Substitutions in an antibody Fv facing a copper-transporting ATPase

The target is an HMA domain of rat copper-transporting ATPase 1: VLLKMRVEGMTCHSCTSTIEGKVGKLQGVQRIKVSLDNQEATIVYQPHLITAEEIKKQIEAVGFPAF

The starting Fv, with its heavy and light variable domains, is: VH: QVQLVQSGAEVKKPGSSVKVSCKASGGTSRRHYDSWVRQAPGQGLEYLGWILPVRGLTKYNEKFKGRVTITADKSTSTAYMELSSLRSEDTAVYYCARHLKSEKNPDGTLNYWGQGTMVTVSS VL: DVVMTQSPLSLPVTLGQPASISCRSSQSLQTSDGNNYLYWFQQRPGQSPRRLIYKASNRDSGVPDRFSGSGSGTDFTLKISRVEAEDVGVYYCMQNMEQPFTFGQGTKLEIK

Here is the predicted structure of the unmutated complex.
Amino acid sequence: VLLKMRVEGMTCHSCTSTIEGKVGKLQGVQRIKVSLDNQEATIVYQPHLITAEEIKKQIEAVGFPAF
Amino acid sequence: QVQLVQSGAEVKKPGSSVKVSCKASGGTSRRHYDSWVRQAPGQGLEYLGWILPVRGLTKYNEKFKGRVTITADKSTSTAYMELSSLRSEDTAVYYCARHLKSEKNPDGTLNYWGQGTMVTVSS
Amino acid sequence: DVVMTQSPLSLPVTLGQPASISCRSSQSLQTSDGNNYLYWFQQRPGQSPRRLIYKASNRDSGVPDRFSGSGSGTDFTLKISRVEAEDVGVYYCMQNMEQPFTFGQGTKLEIK
Repeated sequence: VLLKMRVEGMTCHSCTSTIEGKVGKLQGVQRIKVSLDNQEATIVYQPHLITAEEIKKQIEAVGFPAF
Repeated sequence: QVQLVQSGAEVKKPGSSVKVSCKASGGTSRRHYDSWVRQAPGQGLEYLGWILPVRGLTKYNEKFKGRVTITADKSTSTAYMELSSLRSEDTAVYYCARHLKSEKNPDGTLNYWGQGTMVTVSS
Repeated sequence: DVVMTQSPLSLPVTLGQPASISCRSSQSLQTSDGNNYLYWFQQRPGQSPRRLIYKASNRDSGVPDRFSGSGSGTDFTLKISRVEAEDVGVYYCMQNMEQPFTFGQGTKLEIK
């Protein structure tokens, strides 16, 4: 399943790498790409293993509001 | 397109505070970031921090140890930077700068700048 | 903080001749996507900074093609192929790989 989320507060590239690293390790997440320029995360995940809400929580735990 | 206009020059005593405004007009986006950068006379550029006005979210350069506060008023399209406990080494031109992606500027990093506000701190 | 080191700090150039400004970072500004998060700004006398180059090598709209940026990782260069009188000013490199954003010390370009 493809999920696109707006991610706010990202002003430097290390922010995107931190999010990609944390979320990309979650069971059920197949791919993540975070765009600083678009303020957006694109996630491919397996909905029987992880929910969109859990992904959102993990992004927010890094310190970035996600919508 | 976007124009950033800052408040006028200020002369302050050590220990006081200053608040500089930055008003935007034209092509304004709701989800831009506004940053503050300063330049002491004859010196280079120093980054202070940013605000995301739509959320009020901020981040500050730790060098200033809580002396800087950045705020925004969305109704007037104005950002503010307040620097407290002023010292003589805070004498500088203070710039606001906007991070605003557009069709012609796919990387919005600091691509619009205000005219600068001279703040002089002297006894 | 990422330390940005420019050279030279003062650059007198004969009108019409090329100019080259070096910028070195204390850590790599390149990521796996191939981008280098290095920016060049020009500050003419009495004016605000103006962005010239984003992501190491991309010219902003309205920047003359005599300006070019190159480099990767930790070593970057801004070149002006033929210096004109309007190019007088101070040039800064900046990184946005890590907060806080940090600038080089500046290179003052003058016509000799």

The site spans the target's Glu8 to Cys12 loop, helical His13 and Ser14, the Leu36 to Asn38 loop, and strand residues including Arg6 and Gln39. Binder residues are always marked heavy or light and numbered sequentially along each chain; unmarked residues are the target's. Every structure and outcome here is a computed prediction, with nothing measured in a laboratory. Each mutant is made from and compared with the reference, the best design so far.

Is predicted binding worse or better with heavy G108F, which replaces a CDR-H3 glycine that has no steady contact with the target? Far better, and this mutant becomes the reference. Heavy Phe108 rests against Leu36, Asp37 and Gln39, and its backbone hydrogen-bonds to Asp37. The ring probably fills space that glycine leaves empty.

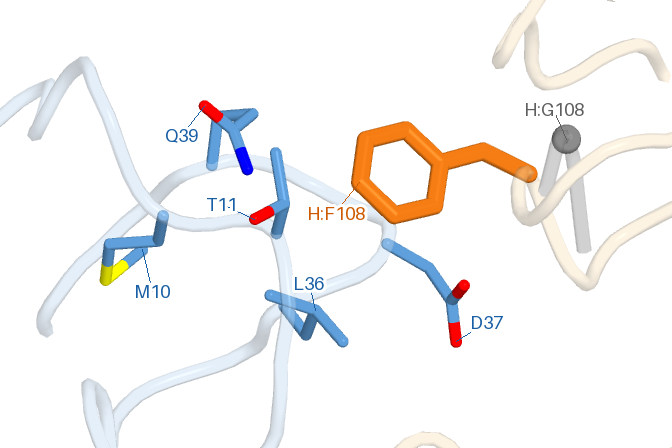
Heavy G108F, with the old residue gray, the new one orange, and target Met10, Thr11, Leu36, Asp37 and Gln39 blue. In every panel, a dashed line is a polar contact in that particular model; the discussion ignores those that don't recur across predictions.

Heavy Tyr33 touches Gly9, Thr11 and Gln39 and hydrogen-bonds to Gln39 and the Gly9 and Met10 backbone, while light Thr31 now has no stable contact. Is it true that heavy Y33P + light T31S would impair recognition? True, predicted recognition is greatly impaired. No reliable pose emerges. Proline may distort CDR-H1, though its effect is not isolated.

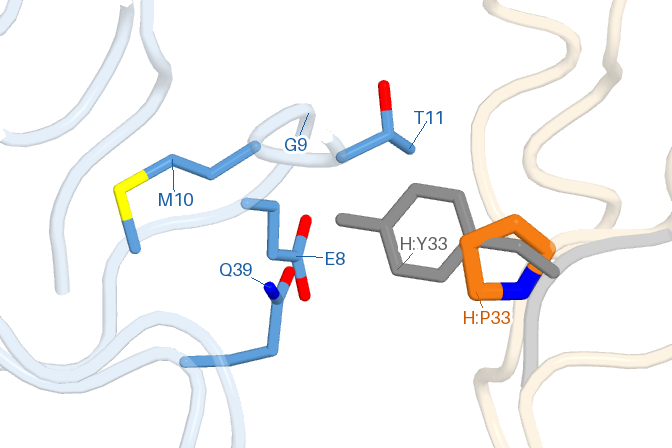
Heavy Y33P laid onto the reference pose, beside target Glu8 to Thr11 and Gln39.

Heavy Arg31 forms a salt bridge with Glu8 and lies against like-charged Arg6; light Asn96 bonds to His13, backbone to backbone. Could heavy R31G + light N96G be favourable? No, it is predicted to be unfavourable. Heavy Gly31 loses contact, while light Gly96 keeps the backbone bond. Lost packing or more flexible loops could be responsible.

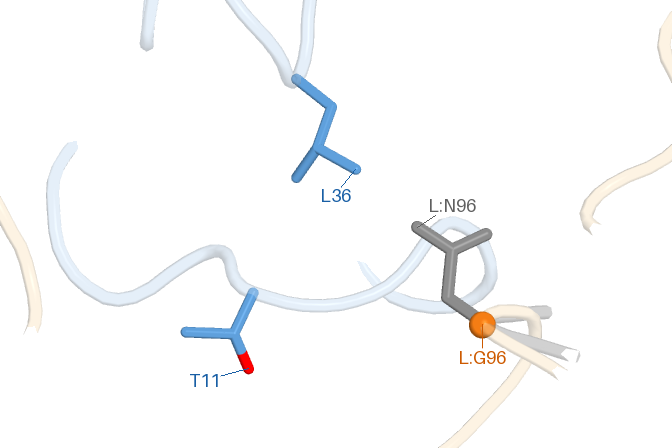
Light N96G with target Thr11 and Leu36.

Light Met97 leans on His13 and uses its backbone to hydrogen-bond with His13 and Ser14. Does light M97W impair binding? No, predicted binding is left intact, and the reference stays. Light Trp97 keeps those bonds and shifts its packing to Ser14, while the heavy Arg31 bridge to Glu8 disappears. In this setting, the larger ring appears to be accommodated.

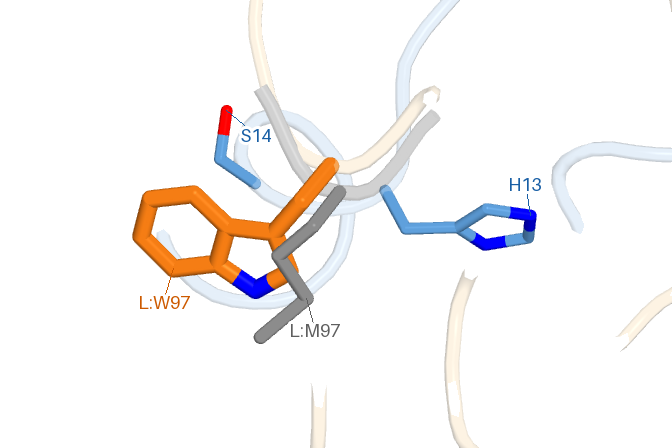
Light M97W with target His13 and Ser14.

Heavy Trp50 covers Gly9 and Thr11 and hydrogen-bonds to Thr11, while light Met97 holds His13 and Ser14. Would heavy W50R + light M97T improve on the reference? No, the prediction is a setback. Heavy Arg50 touches Thr11 and bonds to the Gly9 backbone; light Thr97 retains only backbone bonding with Ser14. Either loss of broad nonpolar contact may matter.

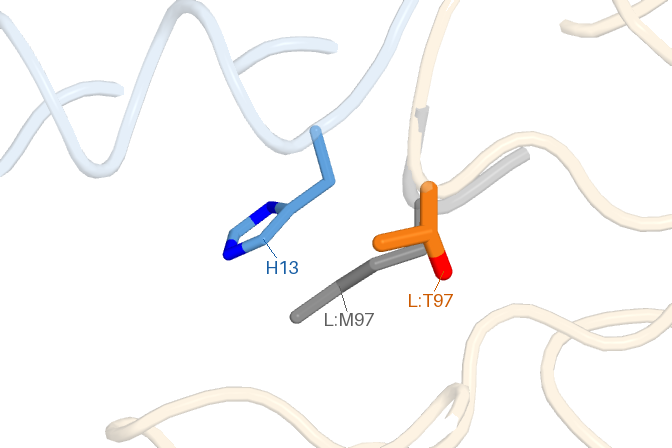
Light M97T with target His13.

Heavy Tyr33 hydrogen-bonds with Gly9, Met10 and Gln39, and light Gln99 bonds to Thr11 and touches Cys12. Is predicted binding worse or better with heavy Y33I + light Q99L? Neither; it is about the same, and the reference stays. Heavy Ile33 still meets Gly9 and Thr11, and light Leu99 meets Cys12. The old side chains' hydrogen bonds vanish, as does a light Met97 bond to Ser14, suggesting that nonpolar packing can compensate here.

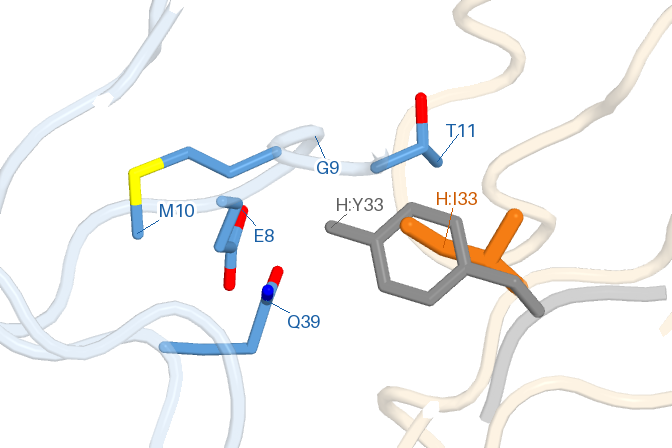
Heavy Y33I with target Glu8 to Thr11 and Gln39.

Heavy Phe108 sits against Leu36, Asp37 and Gln39. Is it true that heavy F108Y would impair recognition? True, and the predicted loss is large. Heavy Tyr108 gains a hydrogen bond to the Met10 backbone and keeps its Leu36 contact and backbone bond to Asp37, but stops packing against Asp37 and Gln39. Making room for the hydroxyl probably displaces the ring.

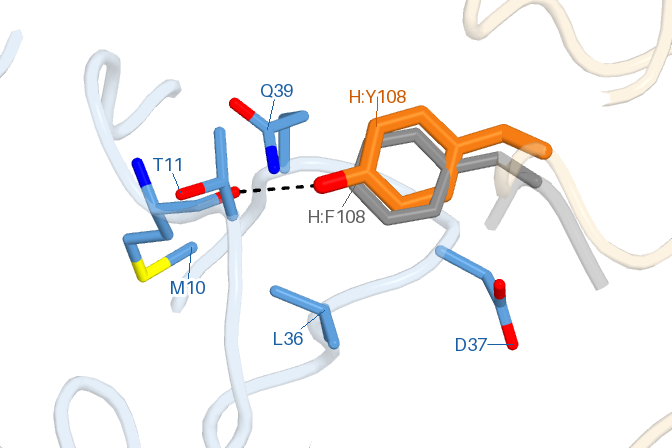
Heavy F108Y with target Met10, Thr11, Leu36, Asp37 and Gln39.

Heavy Arg31 pairs with Glu8 close to Arg6, and light Lys55 pairs with Asp37. Is heavy R31E + light K55I a favourable change? No, it is computed to be unfavourable. Heavy Glu31 bridges to Arg6 but now faces like-charged Glu8, and light Ile55 makes no lasting contact. The charge reversal trades one repulsion for another, so the lost Asp37 bridge is a plausible but unproven cause.

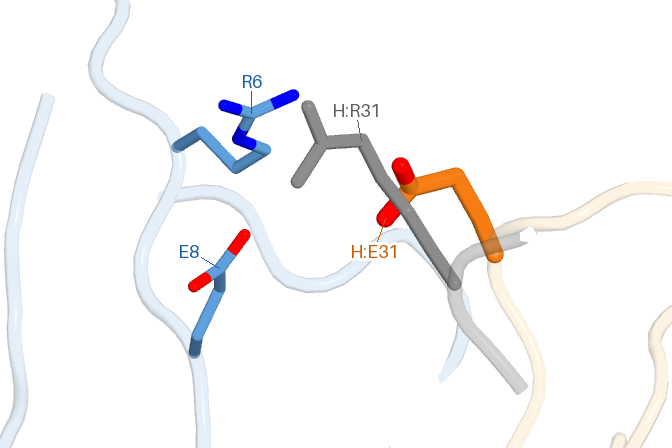
Heavy R31E with target Arg6 and Glu8.

Light Thr31, in CDR-L1, has no steady partner in the reference. Does light T31R impair binding? Yes, predicted binding is impaired. Light Arg31 nevertheless hydrogen-bonds to Thr16 and Ser17 and forms a salt bridge with Glu20. These contacts do not explain the result, although ordering a long charged side chain and stripping its water can cost more than new bonds repay.

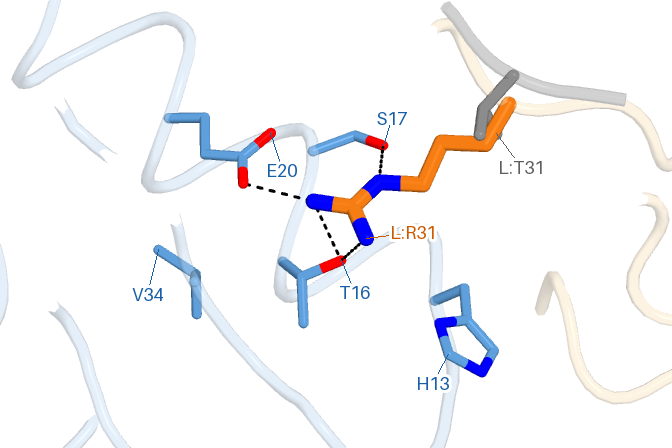
Light T31R with target His13, Thr16, Ser17, Glu20 and Val34.

Heavy Tyr33 bonds to Gly9, Met10 and Gln39, and heavy Phe108 lies against Leu36, Asp37 and Gln39. Would switching to heavy Y33M + heavy F108H be an improvement? No, it is a large predicted setback. Heavy Met33 runs along Gly9 to Thr11, heavy His108 keeps only Leu36 and the backbone bond to Asp37, and heavy Leu57 reaches Pro65. Neither new residue touches Gln39. As with heavy Tyr108, a more polar ring may fit poorly, but both substitutions could contribute.

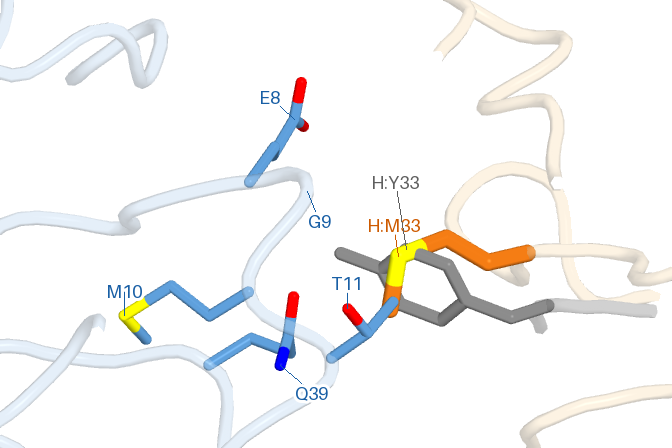
Heavy Y33M with target Glu8 to Thr11 and Gln39.

Light Gln99 hydrogen-bonds to Thr11 and touches Cys12. Is predicted binding worse or better with light Q99E? Neither, so the reference is kept. Light Glu99 preserves both interactions, presumably because it has a similar shape and can accept a hydrogen bond. The heavy Arg31 bridge to Glu8 again disappears without evident cost.

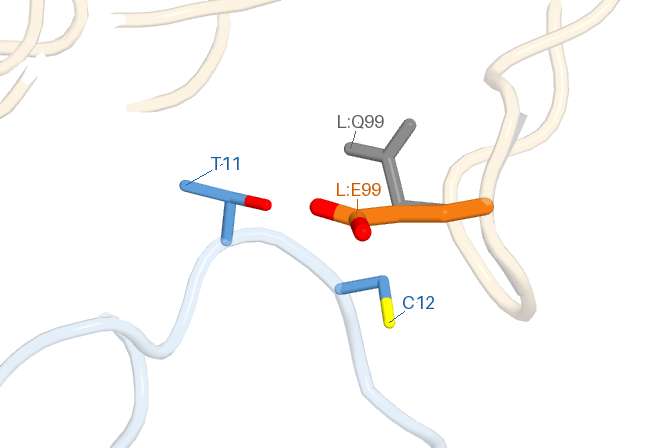
Light Q99E with target Thr11 and Cys12.

Light Tyr37 rests on His13, and light Phe101 on Thr11 and Cys12. Is it true that light Y37E + light F101K would impair recognition? Not true; predicted recognition improves, and both substitutions enter the reference. Light Glu37 still touches His13, while light Lys101 hydrogen-bonds to the Thr11 backbone. Light Asn96 now bonds to that backbone too and touches Cys12, and light Asp33 bridges to Lys33. Better polar pairing around Thr11 may explain the gain, though this mutant cannot separate the substitutions.

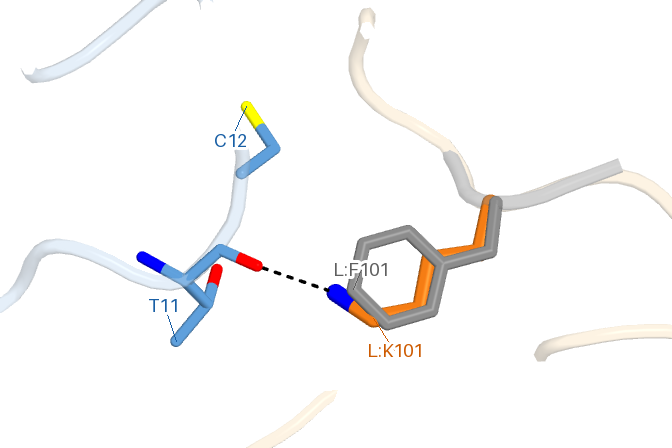
Light F101K with target Thr11 and Cys12.

Light Asn96 engages Thr11, Cys12 and His13, and light Glu98 hydrogen-bonds to Ser14. Is light N96M + light E98Q favourable? No, it is predicted to be strongly unfavourable. The complex cannot be placed with confidence, so the new contacts are unknown. Disruption of the polar contacts along CDR-L3 is one possible reason.

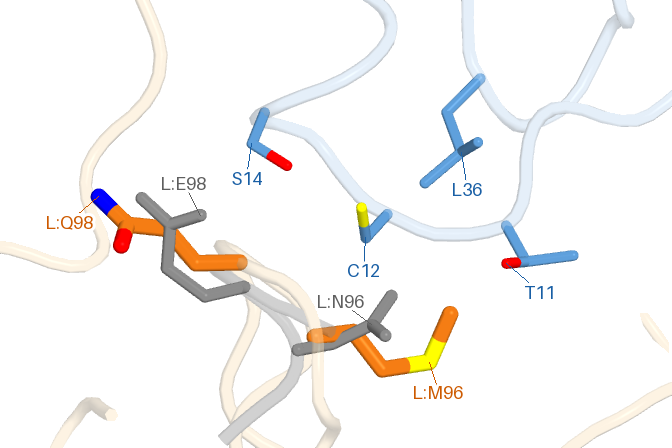
Light N96M + light E98Q with target Thr11, Cys12, Ser14 and Leu36.

Light Lys101 bonds to the Thr11 backbone. Does light K101Y impair binding? No, modelled binding holds steady, and the reference keeps lysine. Light Tyr101 bonds to the same backbone and adds packing against Thr11. Light Met97 regains its backbone bond with His13, while light Asn96 releases Thr11 and Cys12, and light Glu98 releases Ser14. A hydrogen-bond donor may matter more here than a positive charge.

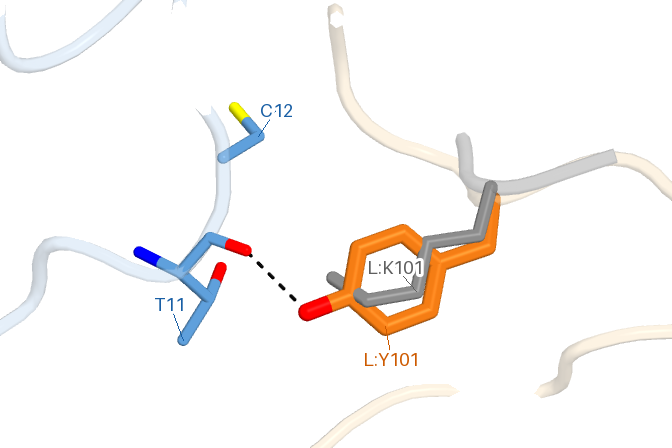
Light K101Y with target Thr11 and Cys12.

In this reference, light Thr31 touches His13 and light Asp33 pairs with Lys33. Would light T31Y + light D33P be an improvement? No, it is a predicted lateral move and is not carried forward. Light Tyr31 maintains the His13 contact, while light Pro33 has no steady partner. The Lys33 bridge seems dispensable, unless the tyrosine offsets its loss.

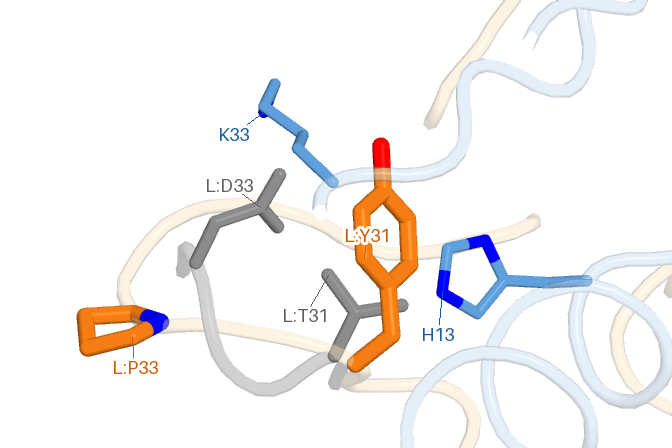
Light T31Y + light D33P with target His13 and Lys33.

Heavy Arg31 now lies against Arg6 without bridging to Glu8, and heavy Tyr33 bonds to Gly9, Met10 and Gln39. Is predicted binding worse or better with heavy R31D + heavy Y33F? Far worse. There is no dependable pose to explain why. Aspartate might repel Glu8, and phenylalanine lacks the bonding hydroxyl, but the tolerated heavy Ile33 mutant cautions against blaming the hydroxyl alone.

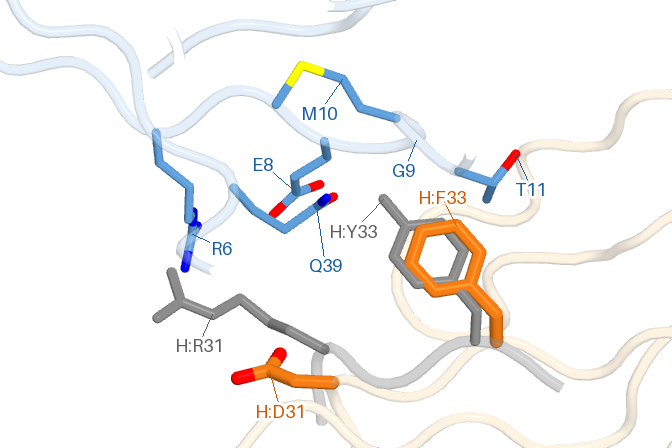
Heavy R31D + heavy Y33F with target Arg6, Glu8 to Thr11 and Gln39.

Light Met97 touches His13 and bonds through its backbone to Ser14. With light Glu37 and light Lys101 present, is it true that light M97W would impair recognition? True, predicted recognition falls sharply. Light Trp97 packs against and backbone-bonds with both His13 and Ser14, while light Asp33 loses Lys33 and light Glu98 loses Ser14. Each loss is tolerated in another mutant, so the contacts explain little. Since the same substitution is neutral in the earlier background, its surroundings probably decide its effect.

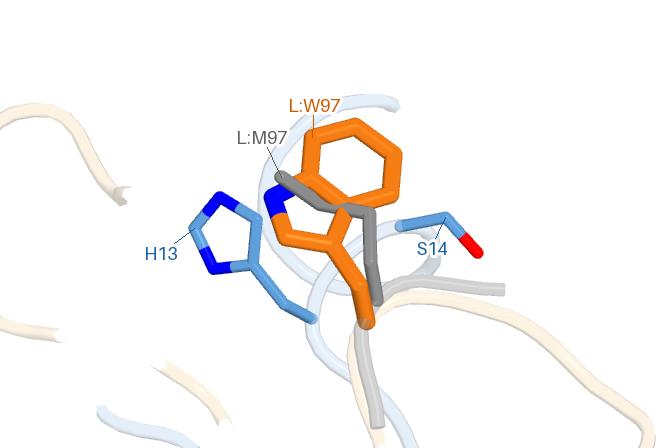
Light M97W beside target His13 and Ser14.

Light Glu37 and light Met97 both touch His13, and the latter bonds to Ser14. Is light E37Y + light M97W favourable? Yes, it is predicted to be favourable and becomes the reference. Both rings rest on His13, and light Trp97 backbone-bonds with His13 and Ser14. Light Glu98 loses Ser14, but the Lys33 bridge survives. Only light position 37 distinguishes this mutant from the preceding one, so restoring tyrosine accounts for the rescue, perhaps by helping seat the tryptophan around His13.

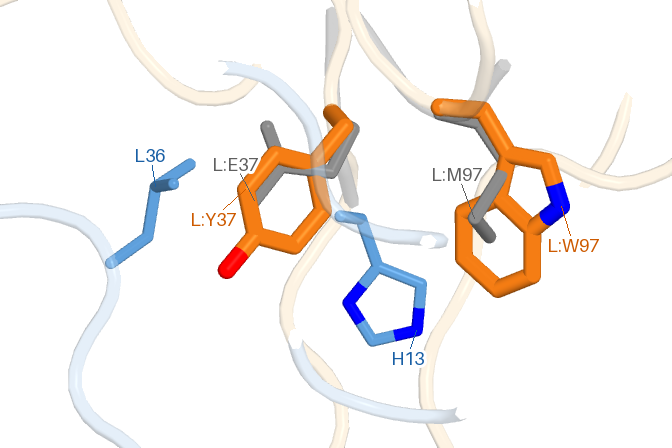
Light E37Y + light M97W with target His13 and Leu36.

This mutant is the best overall, with predicted binding far better than the start. It carries heavy G108F + light M97W + light F101K, and its sequence is: VH: QVQLVQSGAEVKKPGSSVKVSCKASGGTSRRHYDSWVRQAPGQGLEYLGWILPVRGLTKYNEKFKGRVTITADKSTSTAYMELSSLRSEDTAVYYCARHLKSEKNPDFTLNYWGQGTMVTVSS VL: DVVMTQSPLSLPVTLGQPASISCRSSQSLQTSDGNNYLYWFQQRPGQSPRRLIYKASNRDSGVPDRFSGSGSGTDFTLKISRVEAEDVGVYYCMQNWEQPKTFGQGTKLEIK

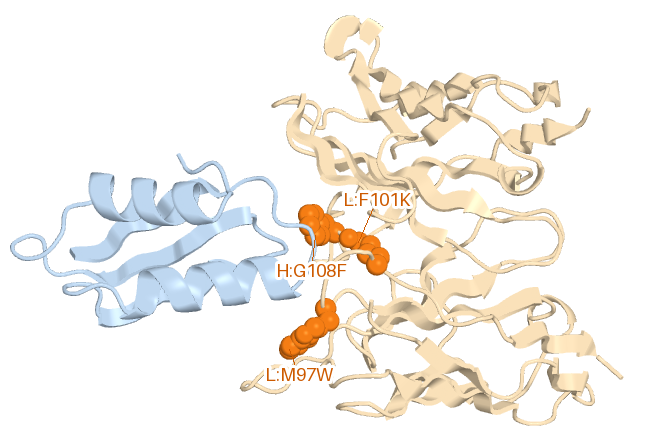
The whole final complex, with the target pale blue, the binder pale orange, and side chains that differ from the start as orange spheres.

Against this target, the predictions most clearly favour phenylalanine at heavy 108, lying across Leu36, Asp37 and Gln39. Around Gly9 to Cys12, they favour packing from heavy Trp50 and heavy Tyr33, with heavy Ile33 tolerated alongside light Leu99. The Thr11 backbone appears to suit hydrogen-bond donors: light Asn96, and lysine or tyrosine at light 101. At His13 and Ser14, the preferred arrangement combines CDR-L3 backbone bonds with light Tyr37 and light Trp97. The best design also keeps heavy Arg31 and heavy Arg55 opposite Glu8, and light Lys55 opposite Asp37, although their individual contributions are not isolated.

The predictions argue against glycine or a polar ring at heavy 108, arginine at light 31, and light Trp97 together with light Glu37. Less directly, because the evidence comes from paired substitutions, they discourage proline at heavy 33, glycine or an acidic residue at heavy 31, and giving up heavy Trp50, light Lys55 or light Asn96.